Ranking minibinder variants against a Rieske domain-containing protein

The target is a Rieske domain-containing protein from Actinomycetota.

Target sequence: MSGVVVGRVDEIPVGEGRTFTVDGEQVAVYRMRDGSLRALGAVCPHLGGPLADGLTDDDAVVCPLHGRTYDLATGAELTGSGPGVCTHPVGAEPDGSIHISACRARTKP

Starting binder sequence: QPTRWEVLKRLVIEGIPFEEGLDEYDAAIRRFIKRRGLKNVYKLRRIAERFLRSIVERNFEKYKEILSQ

Co-folded model of the target and the binder:
């Protein structure tokens, strides 16, 4: 389980997302209420909306521009008509560090 | 009643005052949440304000171009 350490969990308020750069790509990391993390490509494929600034519930993030909605676990676009975003393996170390791996979710059906 | 996209245009293209834009954007989000049936949405106004300030303070020219499409 390799990954790049990008920051700390405390940088992300619960229920919010923050953008980190991983190998030249912008990745949005969301801190869920249950303590888990989710990571998606940070750029909405519709019009480039910043997904880290989107509203979330337990399962999805809503792009702040037009409201395209993406599954936080799979990256799938939930209205059924648009492309999804990459997901990234993400986790937190006991010391609070966040590690993120390269995008791979869209390549695994 | 304006959508979030239409409020963004008013804020960035038409140049309405920030507080007016934030109030309108917040209202548009609340209508969106009701229509979509979203539950447990957190920190709605804080997230909205953070996003709008990032546009005005750091990304204005980028969004001016995006919203002029």
């Amino acid at each position: 389980m390799s990954g790049v350490v990008v920051g700390r969990v405390d940088e992300i308020p619960v229920g919010e997302g923050r953008t980190f750069t991983v190998d030249g790509e912008q990745v949005a990391v969301y801190r869920m209420r249950d303590g888990s993390l989710r990571a998606l490509g940070a750029v909405c494929p519709h019009l480039g909306g910043p997904l880290a600034d989107g509203l979330t519930d337990d399962d999805a993030v809503v792009c702040p521009l037009h409201g395209r909605t993406y599954d936080l676990a799979t990256g799938a676009e939930l209205t059924g008509s648009g492309p999804g975003v990459c997901t990234h393996p993400v986790g937190a170390e006991p010391d609070g560090s966040i590690h993120i791996s390269a995008c791979r979710a869209r390549t695994k059906p | 009643q304006p959508t979030r996209w239409e409020v963004l245009k008013r804020l960035v293209i038409e140049g309405i005052p920030f507080e007016e834009g934030l109030d309108e954007y917040d209202a548009a989000i609340r209508r969106f949440i009701k229509r979509r049936g979203l539950k447990n949405v957190y920190k709605l106004r804080r997230i909205a304000e953070r996003f709008l300030r990032s546009i005005v303070e750091r990304n204005f020219e980028k969004y001016k171009e995006i919203l002029s499409q």

All structures and binding outcomes here rest on computed predictions, not on measurements.

1. Following Y42L, predicted binding is reduced relative to the template, meaning the best design so far, here the starting one. In a binder loop, Y42 lies against target R33 and hydrogen-bonds to it. A leucine side chain cannot make that bond, which may matter, but the variant cannot be placed reliably on the target, so the cause is uncertain. The mutation is not kept.

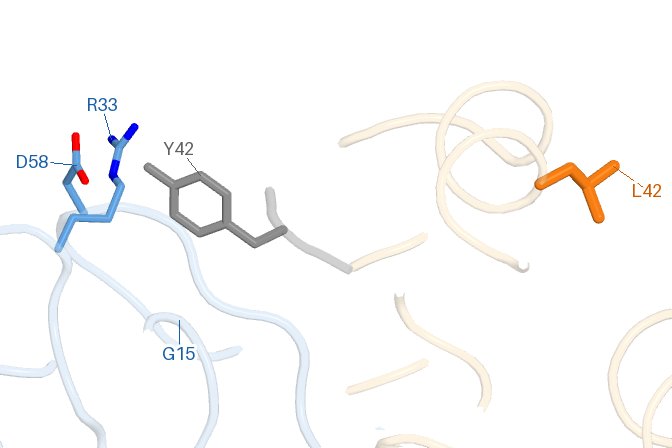
Y42L overlaid on the template's pose near target G15, R33 and D58, with the old side chain gray, the new one orange and target residues blue. Each close-up shows one of several predicted models, with close polar atoms joined by dashes; the description keeps to bonds found in a majority of the models.

2. With L8K, N40D and S54R in place, modelled binding is weaker than for the template, which is retained. Binder L8, in helix 1, rests on target L65. The binder's loop residue N40 only grazes target R33 and T56 to D58, and its S54, in helix 3, grazes target D53. The variant has no dependable bound model. A charge beside a leucine, or an aspartate near other aspartates, could be unfavourable, but the effects cannot be separated.

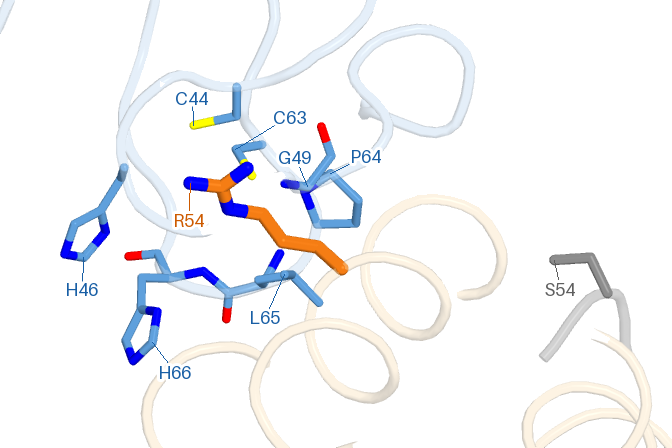
S54R overlaid on the template's pose, with target C44, H46, G49 and C63 to H66 drawn.

3. K43N in the binder likely improves on the template's predicted binding. In the loop, K43 forms a salt bridge with target E16 and a hydrogen bond to the backbone of target V14. Asparagine keeps the V14 bond and stays against E16, replacing the salt bridge with a hydrogen bond. A short amide may fit here better than a long, flexible lysine. N43 enters the template.

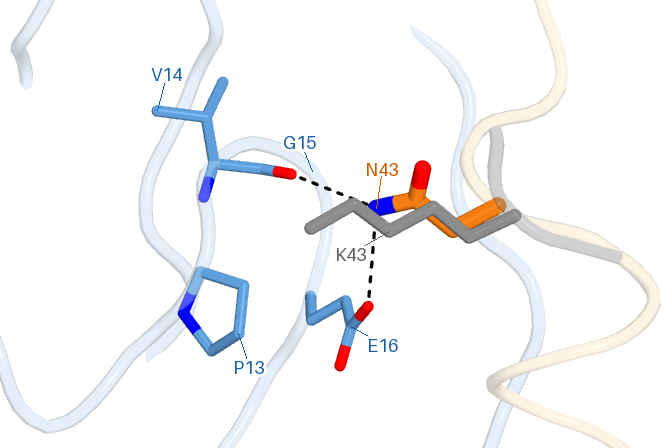
K43N beside target P13, V14, G15 and E16.

4. With F51L introduced, computed affinity falls sharply. Binder F51, in helix 3, sits against target P50, D53 and P64, while the leucine variant finds no convincing placement. Aromatic rings often stack well on prolines, and leucine probably lacks the broad, flat face this patch needs. F51 stays.

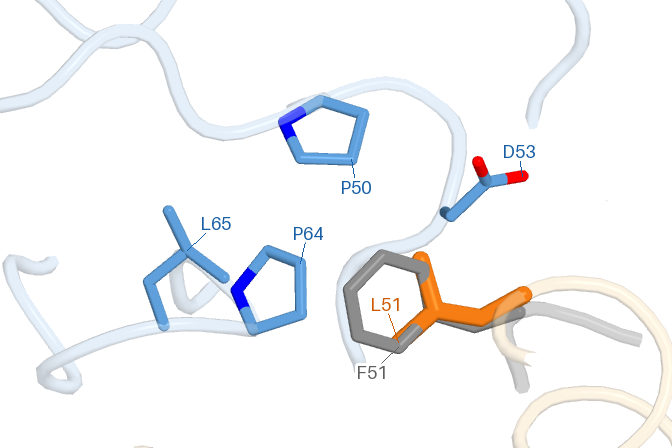
F51L with target P50, D53, P64 and L65.

5. Under the L8H variant, interaction with the target is expected to be strongly disfavoured. In the current template, binder L8 only skims target P64 and L65, and the histidine variant's binding mode is unresolved. A polar ring may suit this nonpolar spot poorly, although such light contact does not explain so large a loss. L8 is retained.

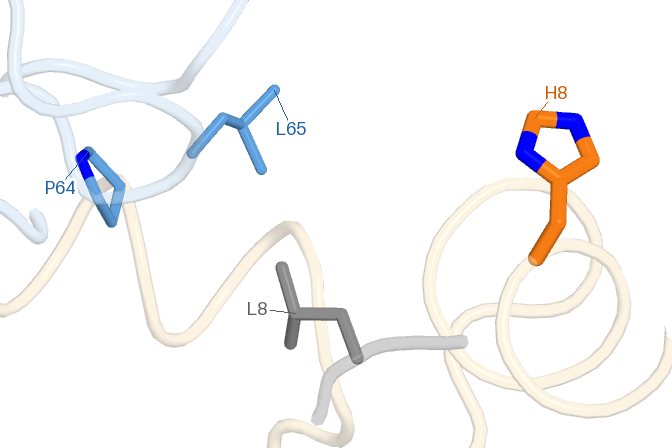
L8H overlaid on the template's pose beside target P64 and L65.

6. Mutant W5N shows diminished predicted binding. Binder W5, in helix 1, spreads across target L47, L65 and H66. Asparagine loses L47 and scarcely reaches the others, suggesting that the large indole surface is what this site rewards. The template is unchanged.

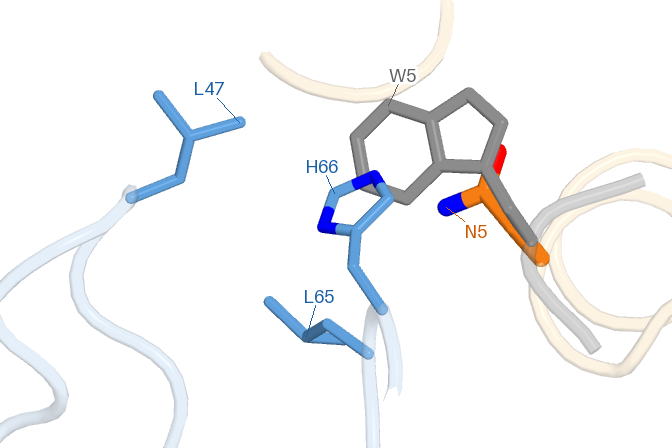
W5N with target L47, L65 and H66.

7. Following Y42L, now made alongside N43, predicted binding is enhanced. In this template, binder Y42 contacts target G15, R33 and D57, hydrogen-bonds to D58 and shares a backbone hydrogen bond with T56. Leucine instead settles against target V14, G15 and R33, and the salt bridge from binder R50 to target D53 disappears. Only K43N distinguishes this background from that of step 1, so the neighbouring residue appears to decide whether leucine helps. L42 is carried forward.

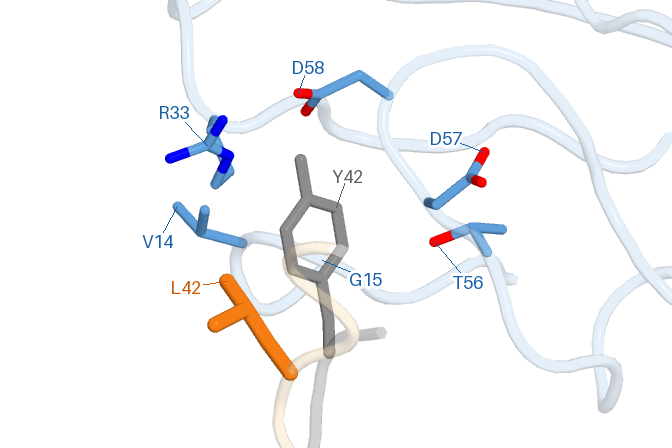
Y42L among target V14, G15, R33, T56, D57 and D58.

8. With I29S in place, modelled binding is far stronger than for the template. Both isoleucine and serine at this helix 2 position touch target L55. Elsewhere, binder R4 gains contact with target P64, while binder V41 and I47 lose theirs with target L55. A smaller side chain may let the helices settle differently, but the contacts do not account for so large a gain. S29 joins the template.

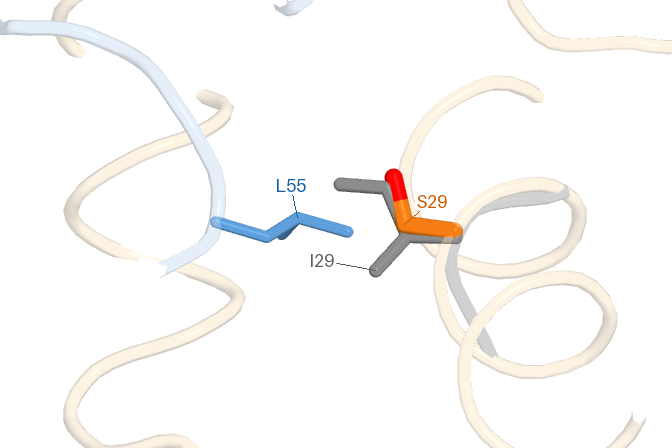
I29S next to target L55.

9. F32L in the binder is likely on par with the template in predicted binding. F32, in helix 2, covers target V62 and G67. Leucine keeps only V62, while binder R36 gains a hydrogen bond to the backbone of target G67, perhaps offsetting the lost contact. The template keeps F32.

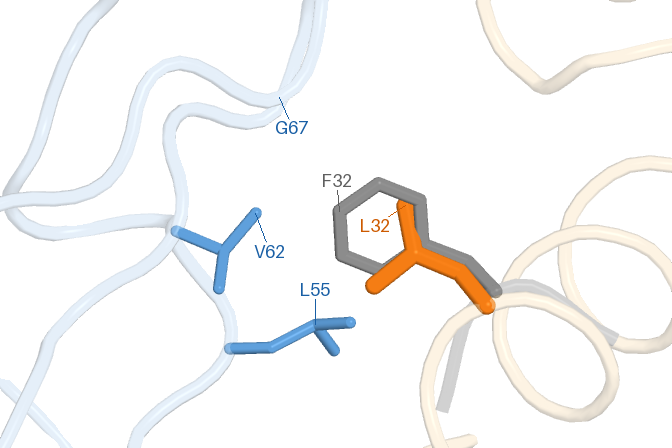
F32L with target L55, V62 and G67.

10. With K39N, N43H and S54H introduced, computed affinity drops steeply, and no trustworthy bound arrangement emerges. In the template, loop residue K39 merely brushes target D57 and D58, as binder S54 does target D53. Binder N43 is more engaged, hydrogen-bonding to target V14 and E16. Its replacement by a bulkier ring is therefore a plausible cause, though this step does not isolate it. None of the mutations is kept.

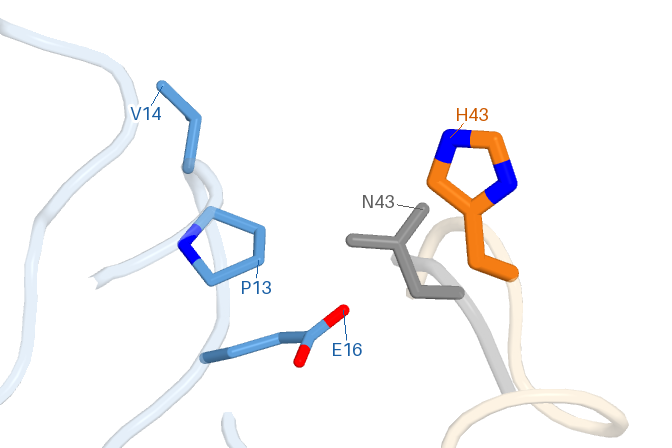
N43H overlaid on the template's pose near target P13, V14 and E16.

11. Under the variant combining R4L, L44V and I47K, interaction is predicted to be favoured. In helix 1, R4L gives up a hydrogen bond to the backbone of target C63 and leaves only faint contact with C63 to L65. In helix 3, V44 nestles against target L55, which L44 hardly reached. K47 preserves the isoleucine's contact with target E16 and adds hydrogen bonds to target T56 and the G54 backbone, as its long stem and polar tip allow. Binder W5 and K39 also gain backbone hydrogen bonds to target L65 and D57 respectively, and binder V41 returns to target L55. The credit belongs to the set, and all three mutations enter the template.

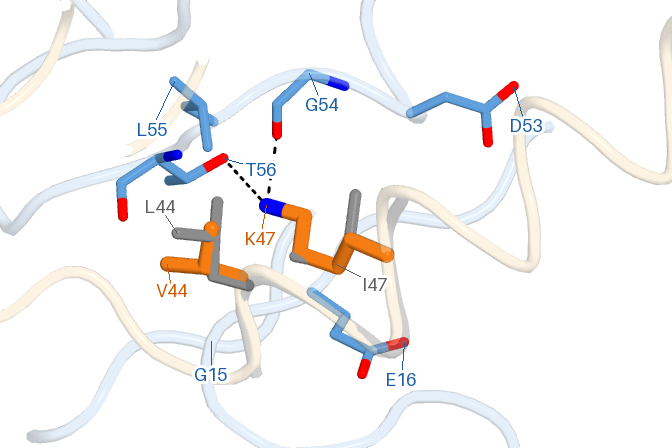
I47K and L44V with target G15, E16 and D53 to T56.

12. The mutant carrying W5Y, F32W and L42K shows greatly diminished predicted binding. Binder Y5 keeps the backbone bond with target L65 but misses L47. Binder W32 retains target V62 and G67 and adds a hydrogen bond to the G67 backbone. Binder K42 loses target V14 and G15 and puts a positive charge beside target R33, while binder N40 loses its bond to target D58. Charge repulsion and reduced nonpolar contact may both contribute. The template stands.

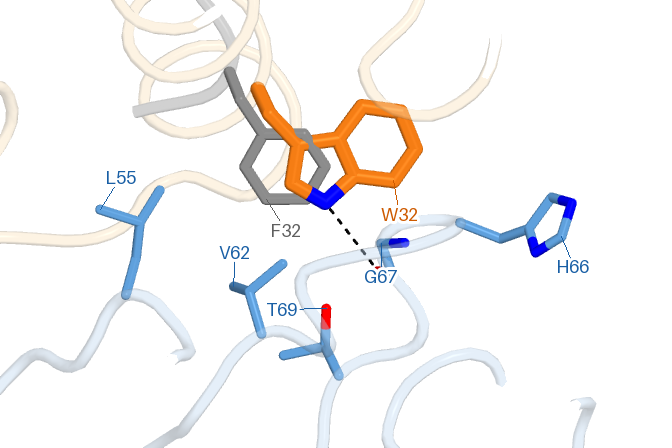
F32W with target L55, V62, H66, G67 and T69.

13. Following N40V, predicted binding is essentially unaltered. In the binder loop, N40 leans on target R33 and hydrogen-bonds to target D58. Valine keeps only the R33 contact, so the bond appears to add little, as is common when water competes for the same groups. N40 remains.

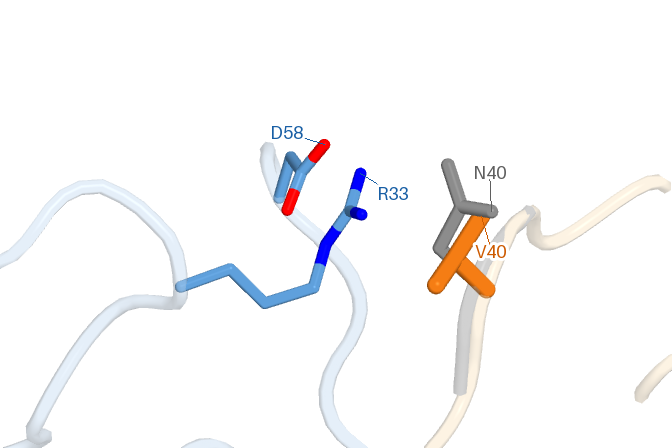
N40V beside target R33 and D58.

14. With F32L in place on the current template, modelled binding is again about the same. As in step 9, leucine holds target V62 and releases G67, whose backbone gains a bond from binder R36. Binder L4 also comes to rest on target P64. The aromatic ring seems dispensable in both backgrounds, but with no gain, F32 stays.

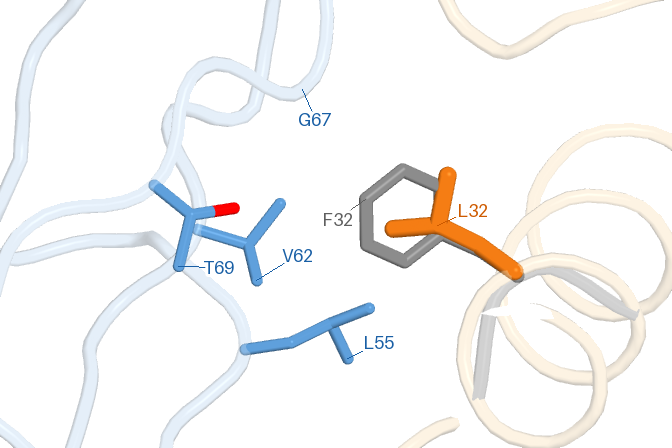
F32L with target L55, V62, G67 and T69.

15. W5F, F32W and R46S together likely give a poorer binder than the template, by prediction. Binder F5, like Y5 earlier, keeps target L65 and H66 but loses L47. Binder W32 trades target V62 for L55 while staying on G67. In helix 3, R46S removes a salt bridge with target E16, along with a like-charge approach to target R18. No single cause is isolated, although the missing L47 contact recurs with every replacement of binder W5. The mutations are discarded.

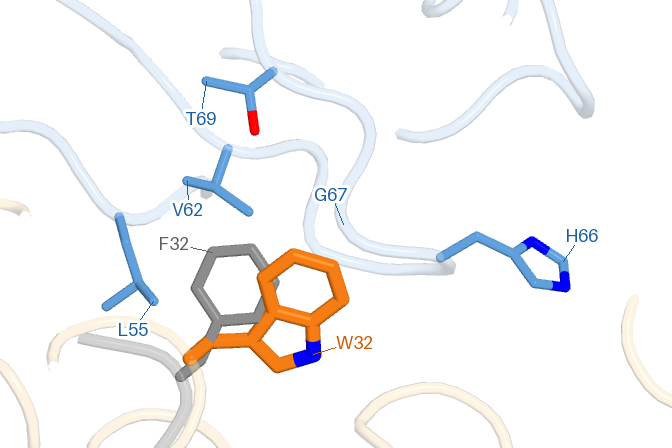
F32W among target L55, V62, H66, G67 and T69.

16. With Y25V introduced, computed affinity falls by a wide margin. Binder Y25, in helix 2, hydrogen-bonds to the backbone of target P64, whereas valine makes no lasting target contact. Helix 1 is affected too: binder W5 loses target L47 and its backbone bond with L65, and binder L8 leaves L65. A new contact from binder F51 to target L65 does not compensate. Tyrosine may thus help position helix 1 as well as anchor its own helix. Y25 is retained.

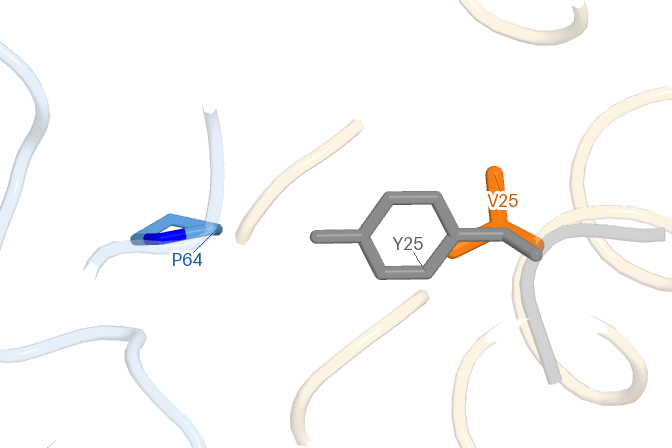
Y25V near target P64.

The best design overall is the template from step 11, predicted to bind far better than the start. It carries R4L, I29S, Y42L, K43N, L44V and I47K.

Final binder sequence: QPTLWEVLKRLVIEGIPFEEGLDEYDAASRRFIKRRGLKNVLNVRRKAERFLRSIVERNFEKYKEILSQ

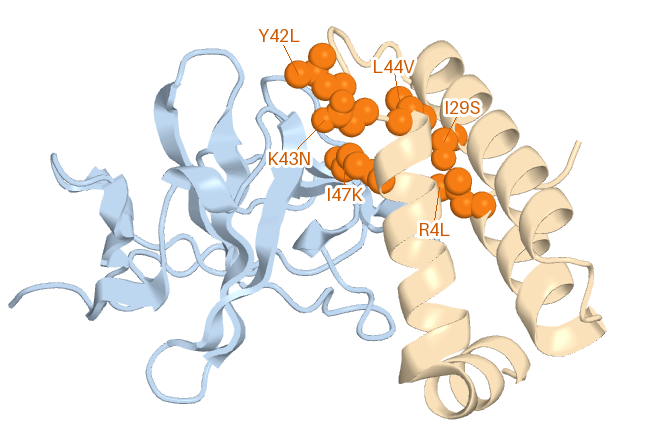
The whole final complex, with the target pale blue, the binder pale orange and side chains that differ from the start as orange spheres.

The predictions favour a binder that covers the target's L47, P50 and P64 to H66 with large, mostly nonpolar side chains. That means tryptophan at binder position 5, leucine at 8 and phenylalanine at 51, with tyrosine at 25 bonding to the target's P64 backbone. Against target L55, a small serine at binder position 29 is much preferred to isoleucine. Against target V62, either phenylalanine or leucine serves at position 32.

Around target V14 to E16, the predictions favour asparagine at binder position 43 and, with it present, leucine at 42. Binder V44 on target L55 and binder K47 bonding to target G54 and T56 are supported as a set with L4. Binder R46 supplies a salt bridge to target E16, while position 40 accepts asparagine or valine.

They argue against shrinking binder positions 5, 25 or 51, and against polar residues at 8. More tentatively, because the evidence comes from combined mutations, they also argue against histidine at 43 and a positive charge at 42 facing target R33.